The target is a YlxR domain-containing protein from Cyanobacteriota.

Target sequence: MKPNYRRCISCGRVALKSEFWRIVRDRDSGELQLDRGMGRSAYICPQASCLQVAQKKNRLGRSLKVKTVSEVLYQTLLQRLVTEP

Starting nanobody binder, numbered sequentially along the chain: AVQLQASGGGFVQPGGSLRLSCAASGFTVSDYNMNWFRQAPGKEREFVSEITPDNGSTYYADSVKGRFTISRDNSKNTVYLQMNSLRAEDTATYYCAKLRPPRNPSRNYYYWGQGTQVTVSS

This is the structural model for those sequences.
């Protein structure tokens, strides 16, 4: 895979990493962060079906090797999709 | 210019049916992810359904799966939402939306149509 390309954990689309949301399991705290941080990362297309698949099938938990992903994180991403500029 | 005109809302008794239409202009509906979202008063806008451009794969929120069906008619450039077995909790303004082409993660993910009101009352 090209250096700046990533794969969506929900649909498998390969694109520039800048086209995705990035969720990071922080190396130091183990907490999940949106868009920033250092550590294991997962990438999701910013679209409703990919968010739904990630939540329904626990794709973030599996990819980031965590047992539980907060509902607040999913709700935050949903609000990004539906909030008009 | 992109335009999305949603229609077909109204008042209906529990257990009833409605079909929403989203007539599109300025683009071809089969080339894009097309969505329905809804928003009840005092609640956040939520995902309802999606139809994809390739095979026309469909996705549904768990709360509507089995009762709602998204479809499209490419000859009319229109997306539909068939809503059956309606419940009071389905009362909301329903929005048709077009997913914008991929770019940097930003706040501008969808092109939104005007909403159409669905009211389910006993």
């Amino acid at each position: 895979m090209k250096p700046n390309y990533r794969r969506c954990i929900s649909c498998g689309r390969v694109a520039l990493k800048s086209e995705f949301w990035r969720i990071v399991r922080d190396r130091d705290s183990g907490e999940l962060q949106l868009d920033r941080g250092m550590g294991r990362s997962a990438y999701i297309c910013p679209q409703a079906s990919c968010l739904q698949v990630a939540q329904k099938k626990n794709r973030l938990g599996r990819s980031l090797k965590v047992k539980t992903v907060s509902e607040v994180l999913y709700q935050t991403l949903l609000q990004r999709l539906v909030t008009e500029p | 210019a992109v335009q999305l005109q949603a229609s077909g809302g109204g008042f209906v008794q529990p257990g009833g049916s409605l079909r929403l239409s989203c007539a599109a202009s300025g683009f071809t509906v089969s080339d894009y992810n097309m969505n329905w979202f809804r928003q009840a008063p005092g609640k956040e806008r939520e995902f309802v359904s999606e139809i994809t451009p390739d095979n026309g794969s469909t996705y549904y929120a768990d709360s509507v799966k089995g009762r709602f069906t998204i479809s499209r008619d490419n000859s009319k450039n229109t997306v539909y939402l068939q809503m059956n077995s309606l419940r009071a909790e389905d009362t909301a303004t329903y929005y048709c939306a077009k997913l914008r082409p991929p770019r940097n993660p930003s706040r501008n993910y969808y092109y939104w149509g005007q909403g159409t009101q669905v009211t389910v009352s006993s």

Every gain, loss or lack of effect described here, like every structure, is computed rather than measured.

## Mutant 1

What happens when the binder changes from P to L at position 102, in CDR3?

Prediction: Predicted affinity stays about the same. Proline rests against target E19, whereas leucine lies against target P46. One contact seems to substitute for the other, and the starting design remains the baseline, the best design so far.

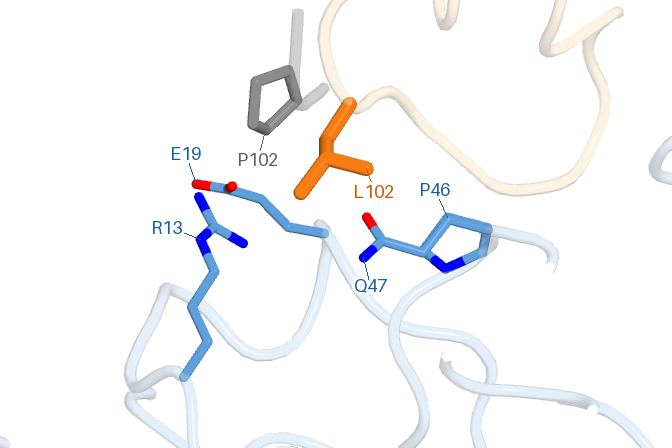
P to L at binder position 102, with the old side chain gray, the new one orange, and target R13, E19, P46 and Q47 blue. Dashes in these pictures mark polar contacts in a single prediction; a bond that most other predictions lack is treated as absent in the text.

## Mutant 2

What is the effect of N to R at position 108, in CDR3?

Prediction: Predicted affinity increases. Arginine is longer than asparagine and positively charged, but both sit against target P85, so the contacts do not explain the gain. R108 joins the baseline.

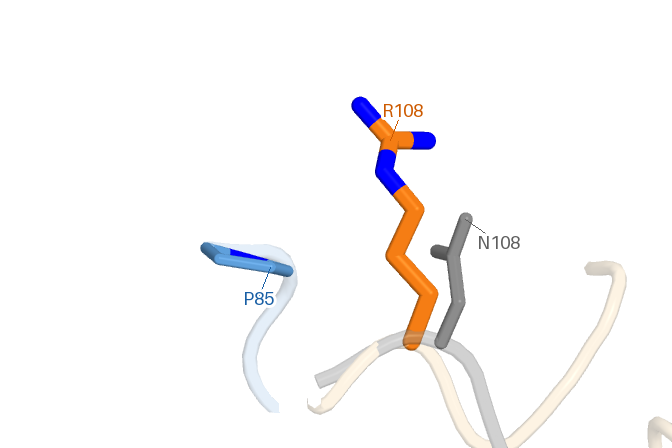
N to R at position 108, with target P85.

## Mutant 3

How does N to A at position 33, in CDR1, fare?

Prediction: The change increases predicted affinity. Both residues only graze target Q47, but binder E50 now packs against Q47 and hydrogen-bonds to it. The smaller alanine may leave room for that pairing. A33 is carried forward.

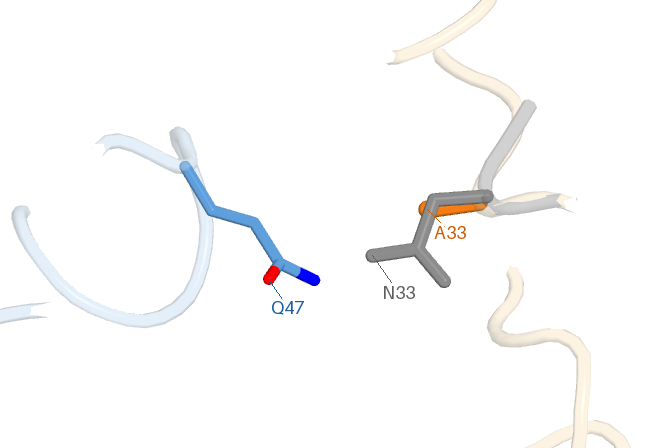
N to A at position 33, with target Q47.

## Mutant 4

What follows from Y to K at position 110, in CDR3?

Prediction: Predicted affinity decreases sharply. Tyrosine hydrogen-bonds to the backbone of target A48 and lies against target L81. The mutant cannot be placed reliably on the target, perhaps because a flexible, charged chain is a poor substitute for the ring and its hydroxyl. Y110 stays.

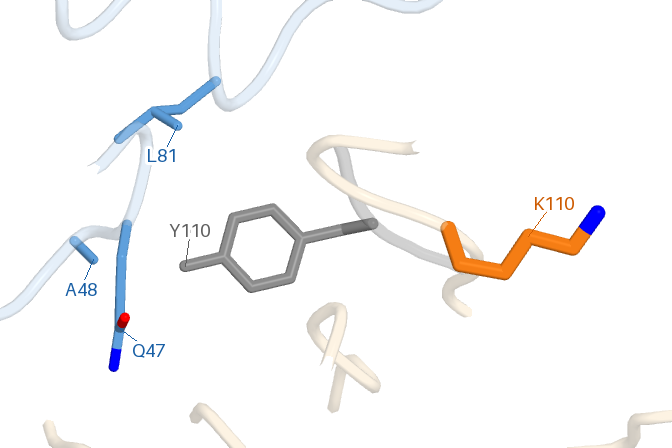
Y to K at position 110, overlaid on the baseline pose, with target Q47, A48 and L81.

## Mutant 5

With A33 in place, what does R to N at position 108 do?

Prediction: There is little difference in predicted affinity. Either CDR3 residue contacts target P85. Arginine's earlier advantage does not reappear in this background, and the contacts do not say why. The baseline keeps R108.

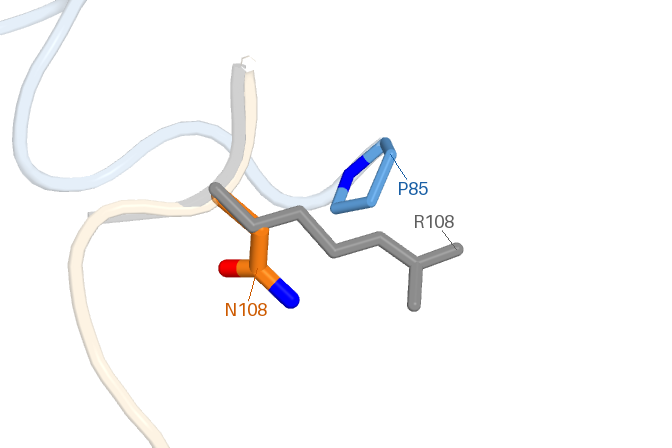
R to N at position 108, with target P85.

## Mutant 6

What comes of R to D at position 103, in CDR3?

Prediction: Predicted affinity holds roughly steady. Arginine only brushes target E19, and aspartate finds no lasting partner, which may be why reversing the charge matters so little. Binder E44 loses its hydrogen bond to target Q79 without evident cost. The change is not kept.

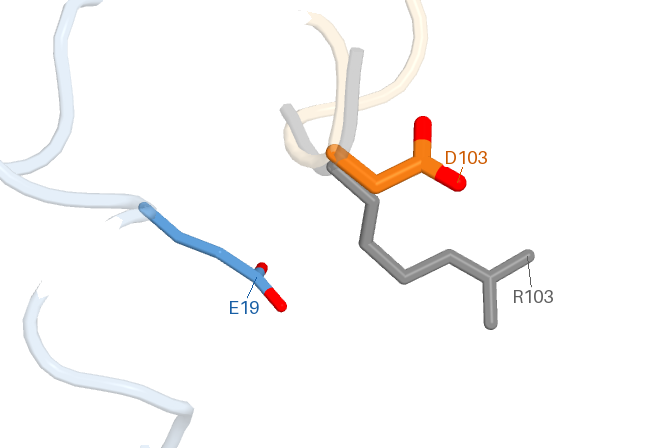
R to D at position 103, with target E19.

## Mutant 7

How does the binder respond to E to I at position 50, in CDR2?

Prediction: A large decrease in predicted affinity follows. Glutamate fits against target Q47 and S49 and hydrogen-bonds to both, including the S49 backbone. Isoleucine's nonpolar side chain cannot form these bonds, a likely reason that its binding arrangement is uncertain. E50 stays.

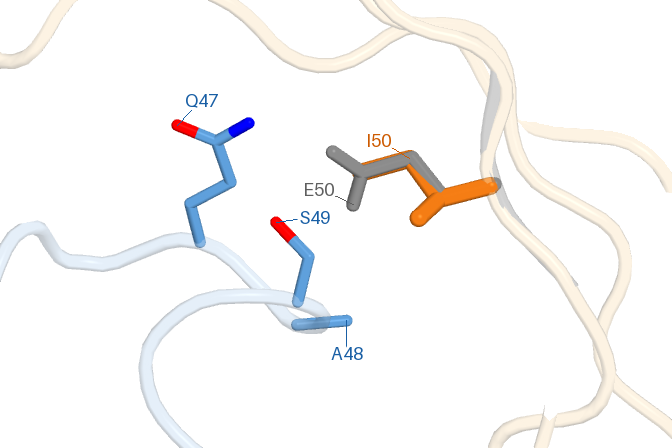
E to I at position 50, overlaid on the baseline pose, with target Q47, A48 and S49.

## Mutant 8

What happens with R to P at position 103?

Prediction: Predicted affinity increases. Arginine skims target E19, and proline makes similarly faint contact with target S18 and E19. Since aspartate brings no gain, removing the positive charge seems insufficient as an explanation. Proline may instead stiffen CDR3 in a useful shape. P103 enters the baseline.

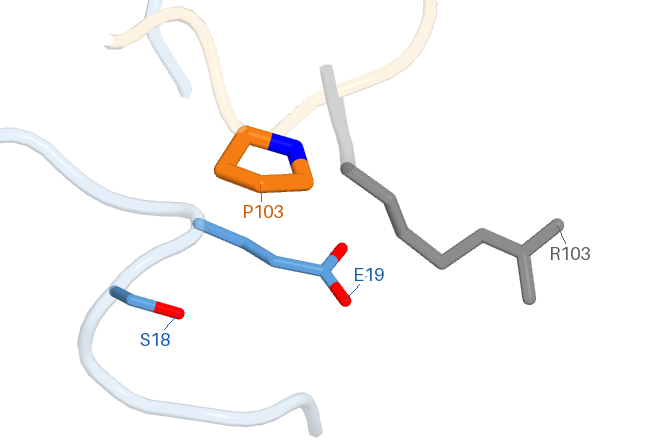
R to P at position 103, with target S18 and E19.

## Mutant 9

What does Y to W at position 110 do?

Prediction: It greatly decreases predicted affinity, and no dependable model of the complex emerges. Tryptophan is aromatic, but it is bulkier and lacks the hydroxyl, so it probably cannot match tyrosine's fit against target L81 and bond to the target A48 backbone. The baseline stands.

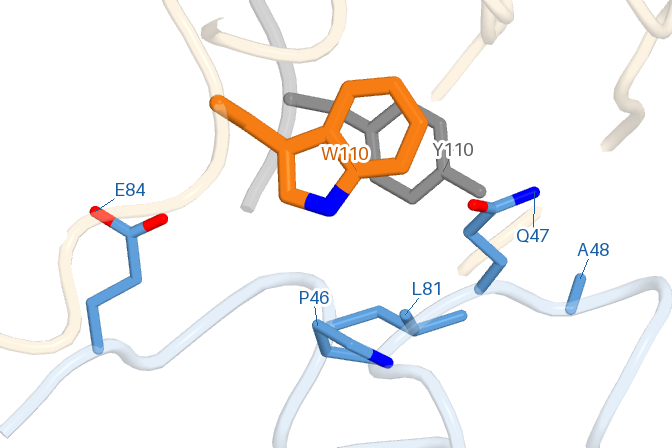
Y to W at position 110, with target P46, Q47, A48, L81 and E84.

## Mutant 10

How does E to P at position 50 fare?

Prediction: Predicted affinity decreases steeply, and the mutant's placement is unresolved. Like isoleucine, proline cannot supply glutamate's hydrogen bonds to target Q47 and S49, which suggests a shared cause. It may also distort the binder's backbone. E50 is retained.

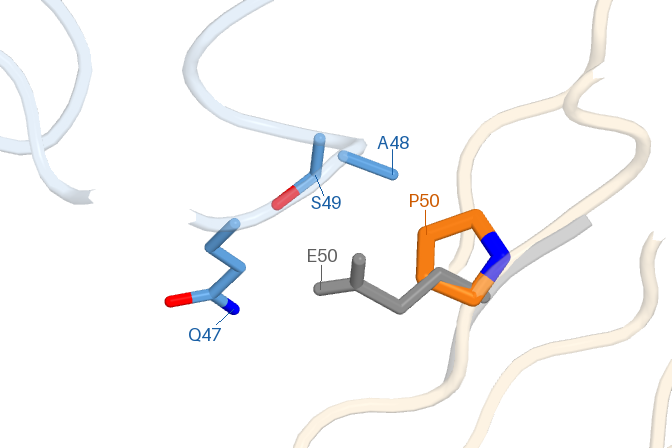
E to P at position 50, overlaid on the baseline pose, with target Q47, A48 and S49.

## Mutant 11

What is the effect of R to M at position 107, in CDR3?

Prediction: Predicted affinity decreases. Arginine forms a salt bridge with target D35, despite lying near the similarly charged target R80. Neutral methionine only grazes target P85.

The loop's contacts also shift: binder P102 leaves target E19, binder P103 settles against target E19 and P46, and binder R108 meets target E84. These gains apparently do not offset the lost bridge, and R107 stays.

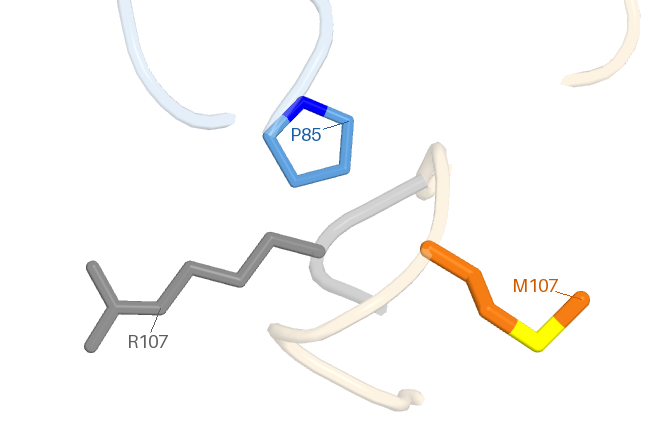
R to M at position 107, with the baseline overlaid on the mutant's pose beside target P85.

## Mutant 12

What follows from P to I at position 102?

Prediction: The result is a large decrease in predicted affinity. Isoleucine keeps proline's contact with target E19, but binder E50 no longer packs against target Q47, and binder R107 loses its bridge to target D35. Because leucine is tolerated here, isoleucine's branching next to the backbone may be what disturbs CDR3. P102 remains.

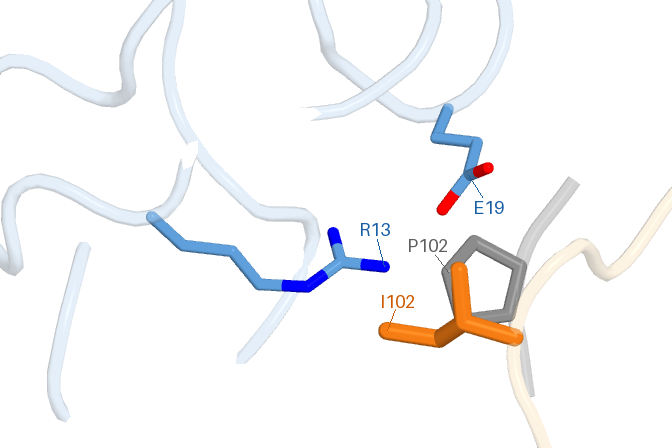
P to I at position 102, with target R13 and E19.

## Mutant 13

What comes of R to P at position 107?

Prediction: Predicted affinity decreases greatly. The salt bridge to target D35 gives way to a contact with target P85. Methionine also loses that bridge but costs less, so proline's backbone constraint may add a penalty of its own. The baseline is unchanged.

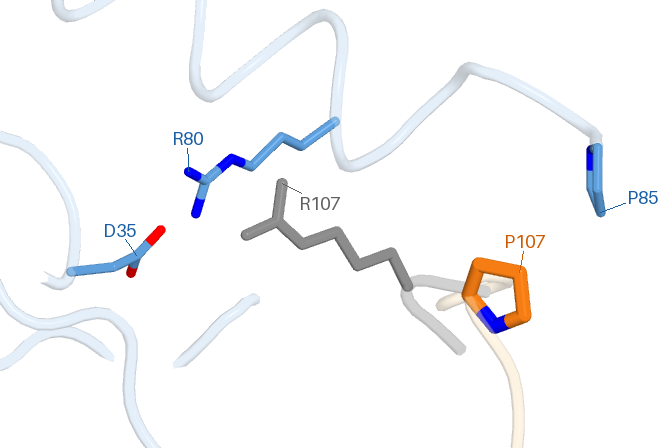
R to P at position 107, with target D35, R80 and P85.

## Mutant 14

How does the binder respond to Y to I at position 109, in CDR3?

Prediction: Its predicted affinity decreases sharply. Tyrosine nestles among target W21, P46, R80 and L81 and hydrogen-bonds to W21. Isoleucine keeps much of this packing but loses R80 and the hydrogen bond.

Elsewhere, binder E50 and Y59 lose their packing against target Q47 and V53 respectively, and binder R107 loses its bridge to target D35. Hydrophobicity alone appears insufficient here, and Y109 stays.

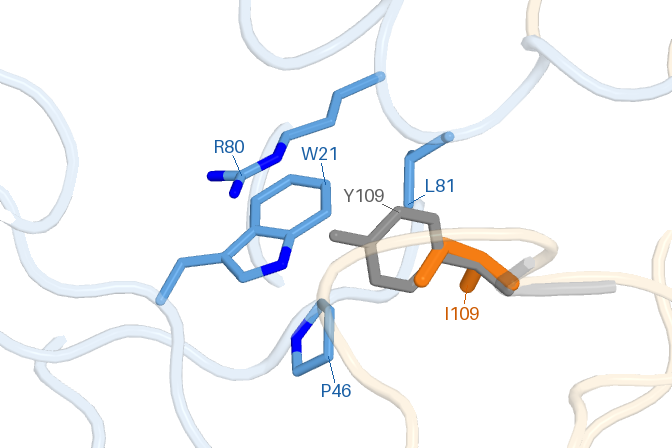
Y to I at position 109, with target W21, P46, R80 and L81.

## Mutant 15

What happens with Y to S at position 109?

Prediction: There is a steep decrease in predicted affinity. Serine hydrogen-bonds to the backbone of target P46 but gives up tyrosine's packing and its bond to target W21.

Binder P103 gains contact with target P46, and binder P105 with target S18 and E19. However, binder E50 and P102 stop packing against target Q47 and E19 respectively, and the bridge from binder R107 to target D35 disappears. The ring probably helps position the whole loop. Y109 is kept.

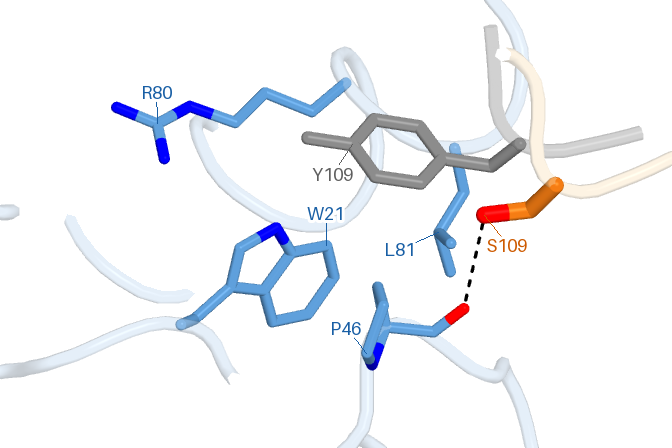
Y to S at position 109, with target W21, P46, R80 and L81.

## Mutant 16

What is the effect of Y to D at position 110?

Prediction: Predicted affinity decreases greatly, with no trustworthy placement on the target. Aspartate is probably too short to reproduce tyrosine's bond to the target A48 backbone, and its charge is ill suited to nonpolar target L81. The baseline stands.

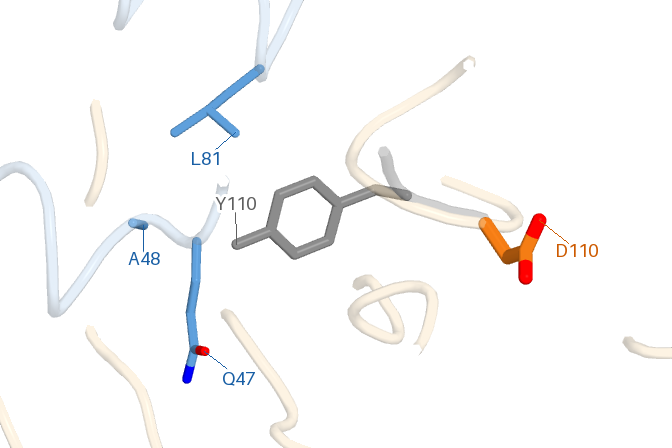
Y to D at position 110, overlaid on the baseline pose, with target Q47, A48 and L81.

## Mutant 17

What does Y to V at position 59, in CDR2, do?

Prediction: This change sharply decreases predicted affinity. Tyrosine spans S49 and V53 on a target helix, while valine contacts target S49 and Q52. Binder E50 loses its packing against target Q47 and its bond to the S49 backbone, and binder E44 loses its bond to target Q79. The larger ring may help seat the binder along the helix. Y59 remains.

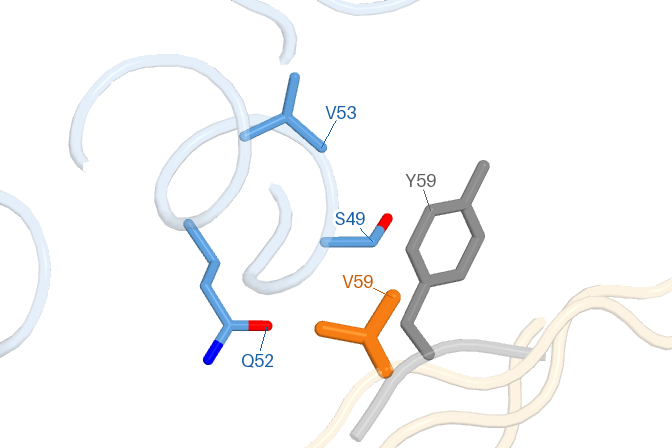
Y to V at position 59, with target S49, Q52 and V53.

## Mutant 18

How does S to F at position 106, in CDR3, fare?

Prediction: Predicted affinity is essentially unchanged. Both residues make only glancing contact with target P85, so the added ring seems to find little surface to cover. The baseline keeps S106.

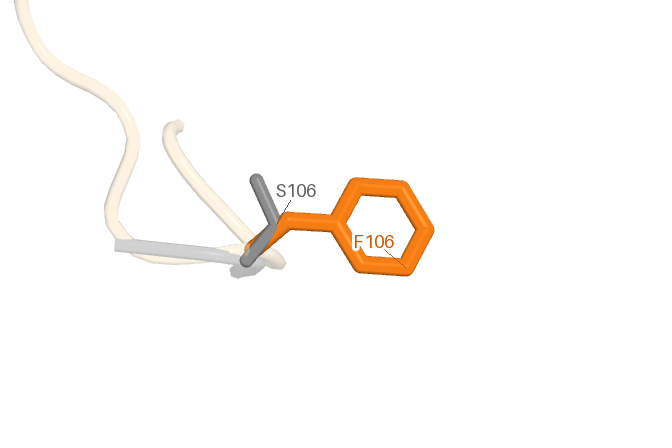
S to F at position 106, with no target residue close enough to be drawn.

## Mutant 19

What follows from N to F at position 35, in CDR1?

Prediction: Predicted affinity decreases by a wide margin. Asparagine only brushes target A48, yet the mutant has no reliably modelled binding arrangement. The faint contact does not explain the loss, though a bulky ring may crowd the interface. Binder N35 stays.

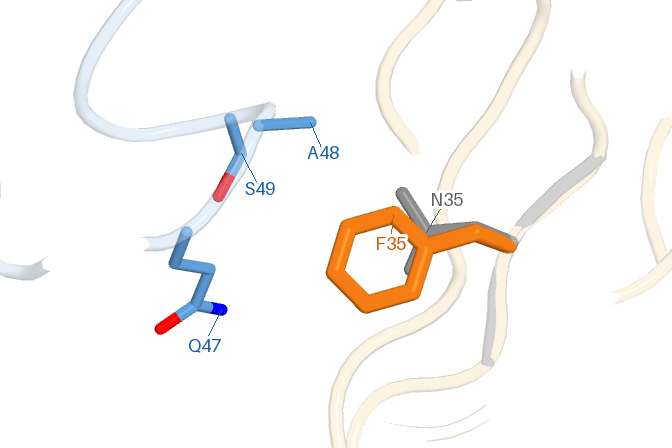
N to F at position 35, overlaid on the baseline pose, with target Q47, A48 and S49.

## The resulting design

The best design in the series is mutant 8, which combines N to A at position 33, R to P at position 103 and N to R at position 108. Its predicted affinity is far higher than that of the starting design, and its interface is modelled with confidence.

Final sequence: AVQLQASGGGFVQPGGSLRLSCAASGFTVSDYAMNWFRQAPGKEREFVSEITPDNGSTYYADSVKGRFTISRDNSKNTVYLQMNSLRAEDTATYYCAKLRPPPNPSRRYYYWGQGTQVTVSS

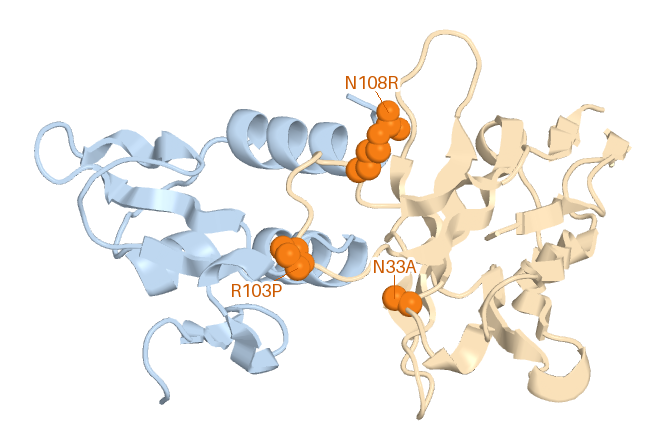
The whole final complex, with the target pale blue, the binder pale orange, and the side chains that differ from the start as orange spheres.

## What this target wants from a binder

The predictions favor tyrosines at binder positions 109 and 110, where each combines packing with a hydrogen bond. Y109 lies among target W21, P46, R80 and L81, and Y110 links target L81 with the A48 backbone. They also favor glutamate at position 50 for hydrogen bonds to target Q47 and S49, tyrosine at 59 along the adjoining helix, and arginine at 107 opposite target D35.

The framework extends the modelled interface. Binder F37, R45 and W112 gather around target V82, binder F47 covers target A48 and Q52, and binder D62 forms a salt bridge with target K56. No mutant tests these positions.

Among supporting binder positions, the predictions favor a small alanine at 33 and a rigid proline at 103. Binder R108 forms a salt bridge with target E84 in the final model, although its advantage over asparagine appears in only one of the two comparisons.

The predictions argue against nonpolar replacements for binder E50, against replacing Y59, Y109 or Y110, and against removing the charge at 107, especially with proline. They also disfavor isoleucine at 102, where leucine is tolerated. Faint contact does not mean that a binder position has room to spare: phenylalanine is tolerated at 106 but is best avoided at 35.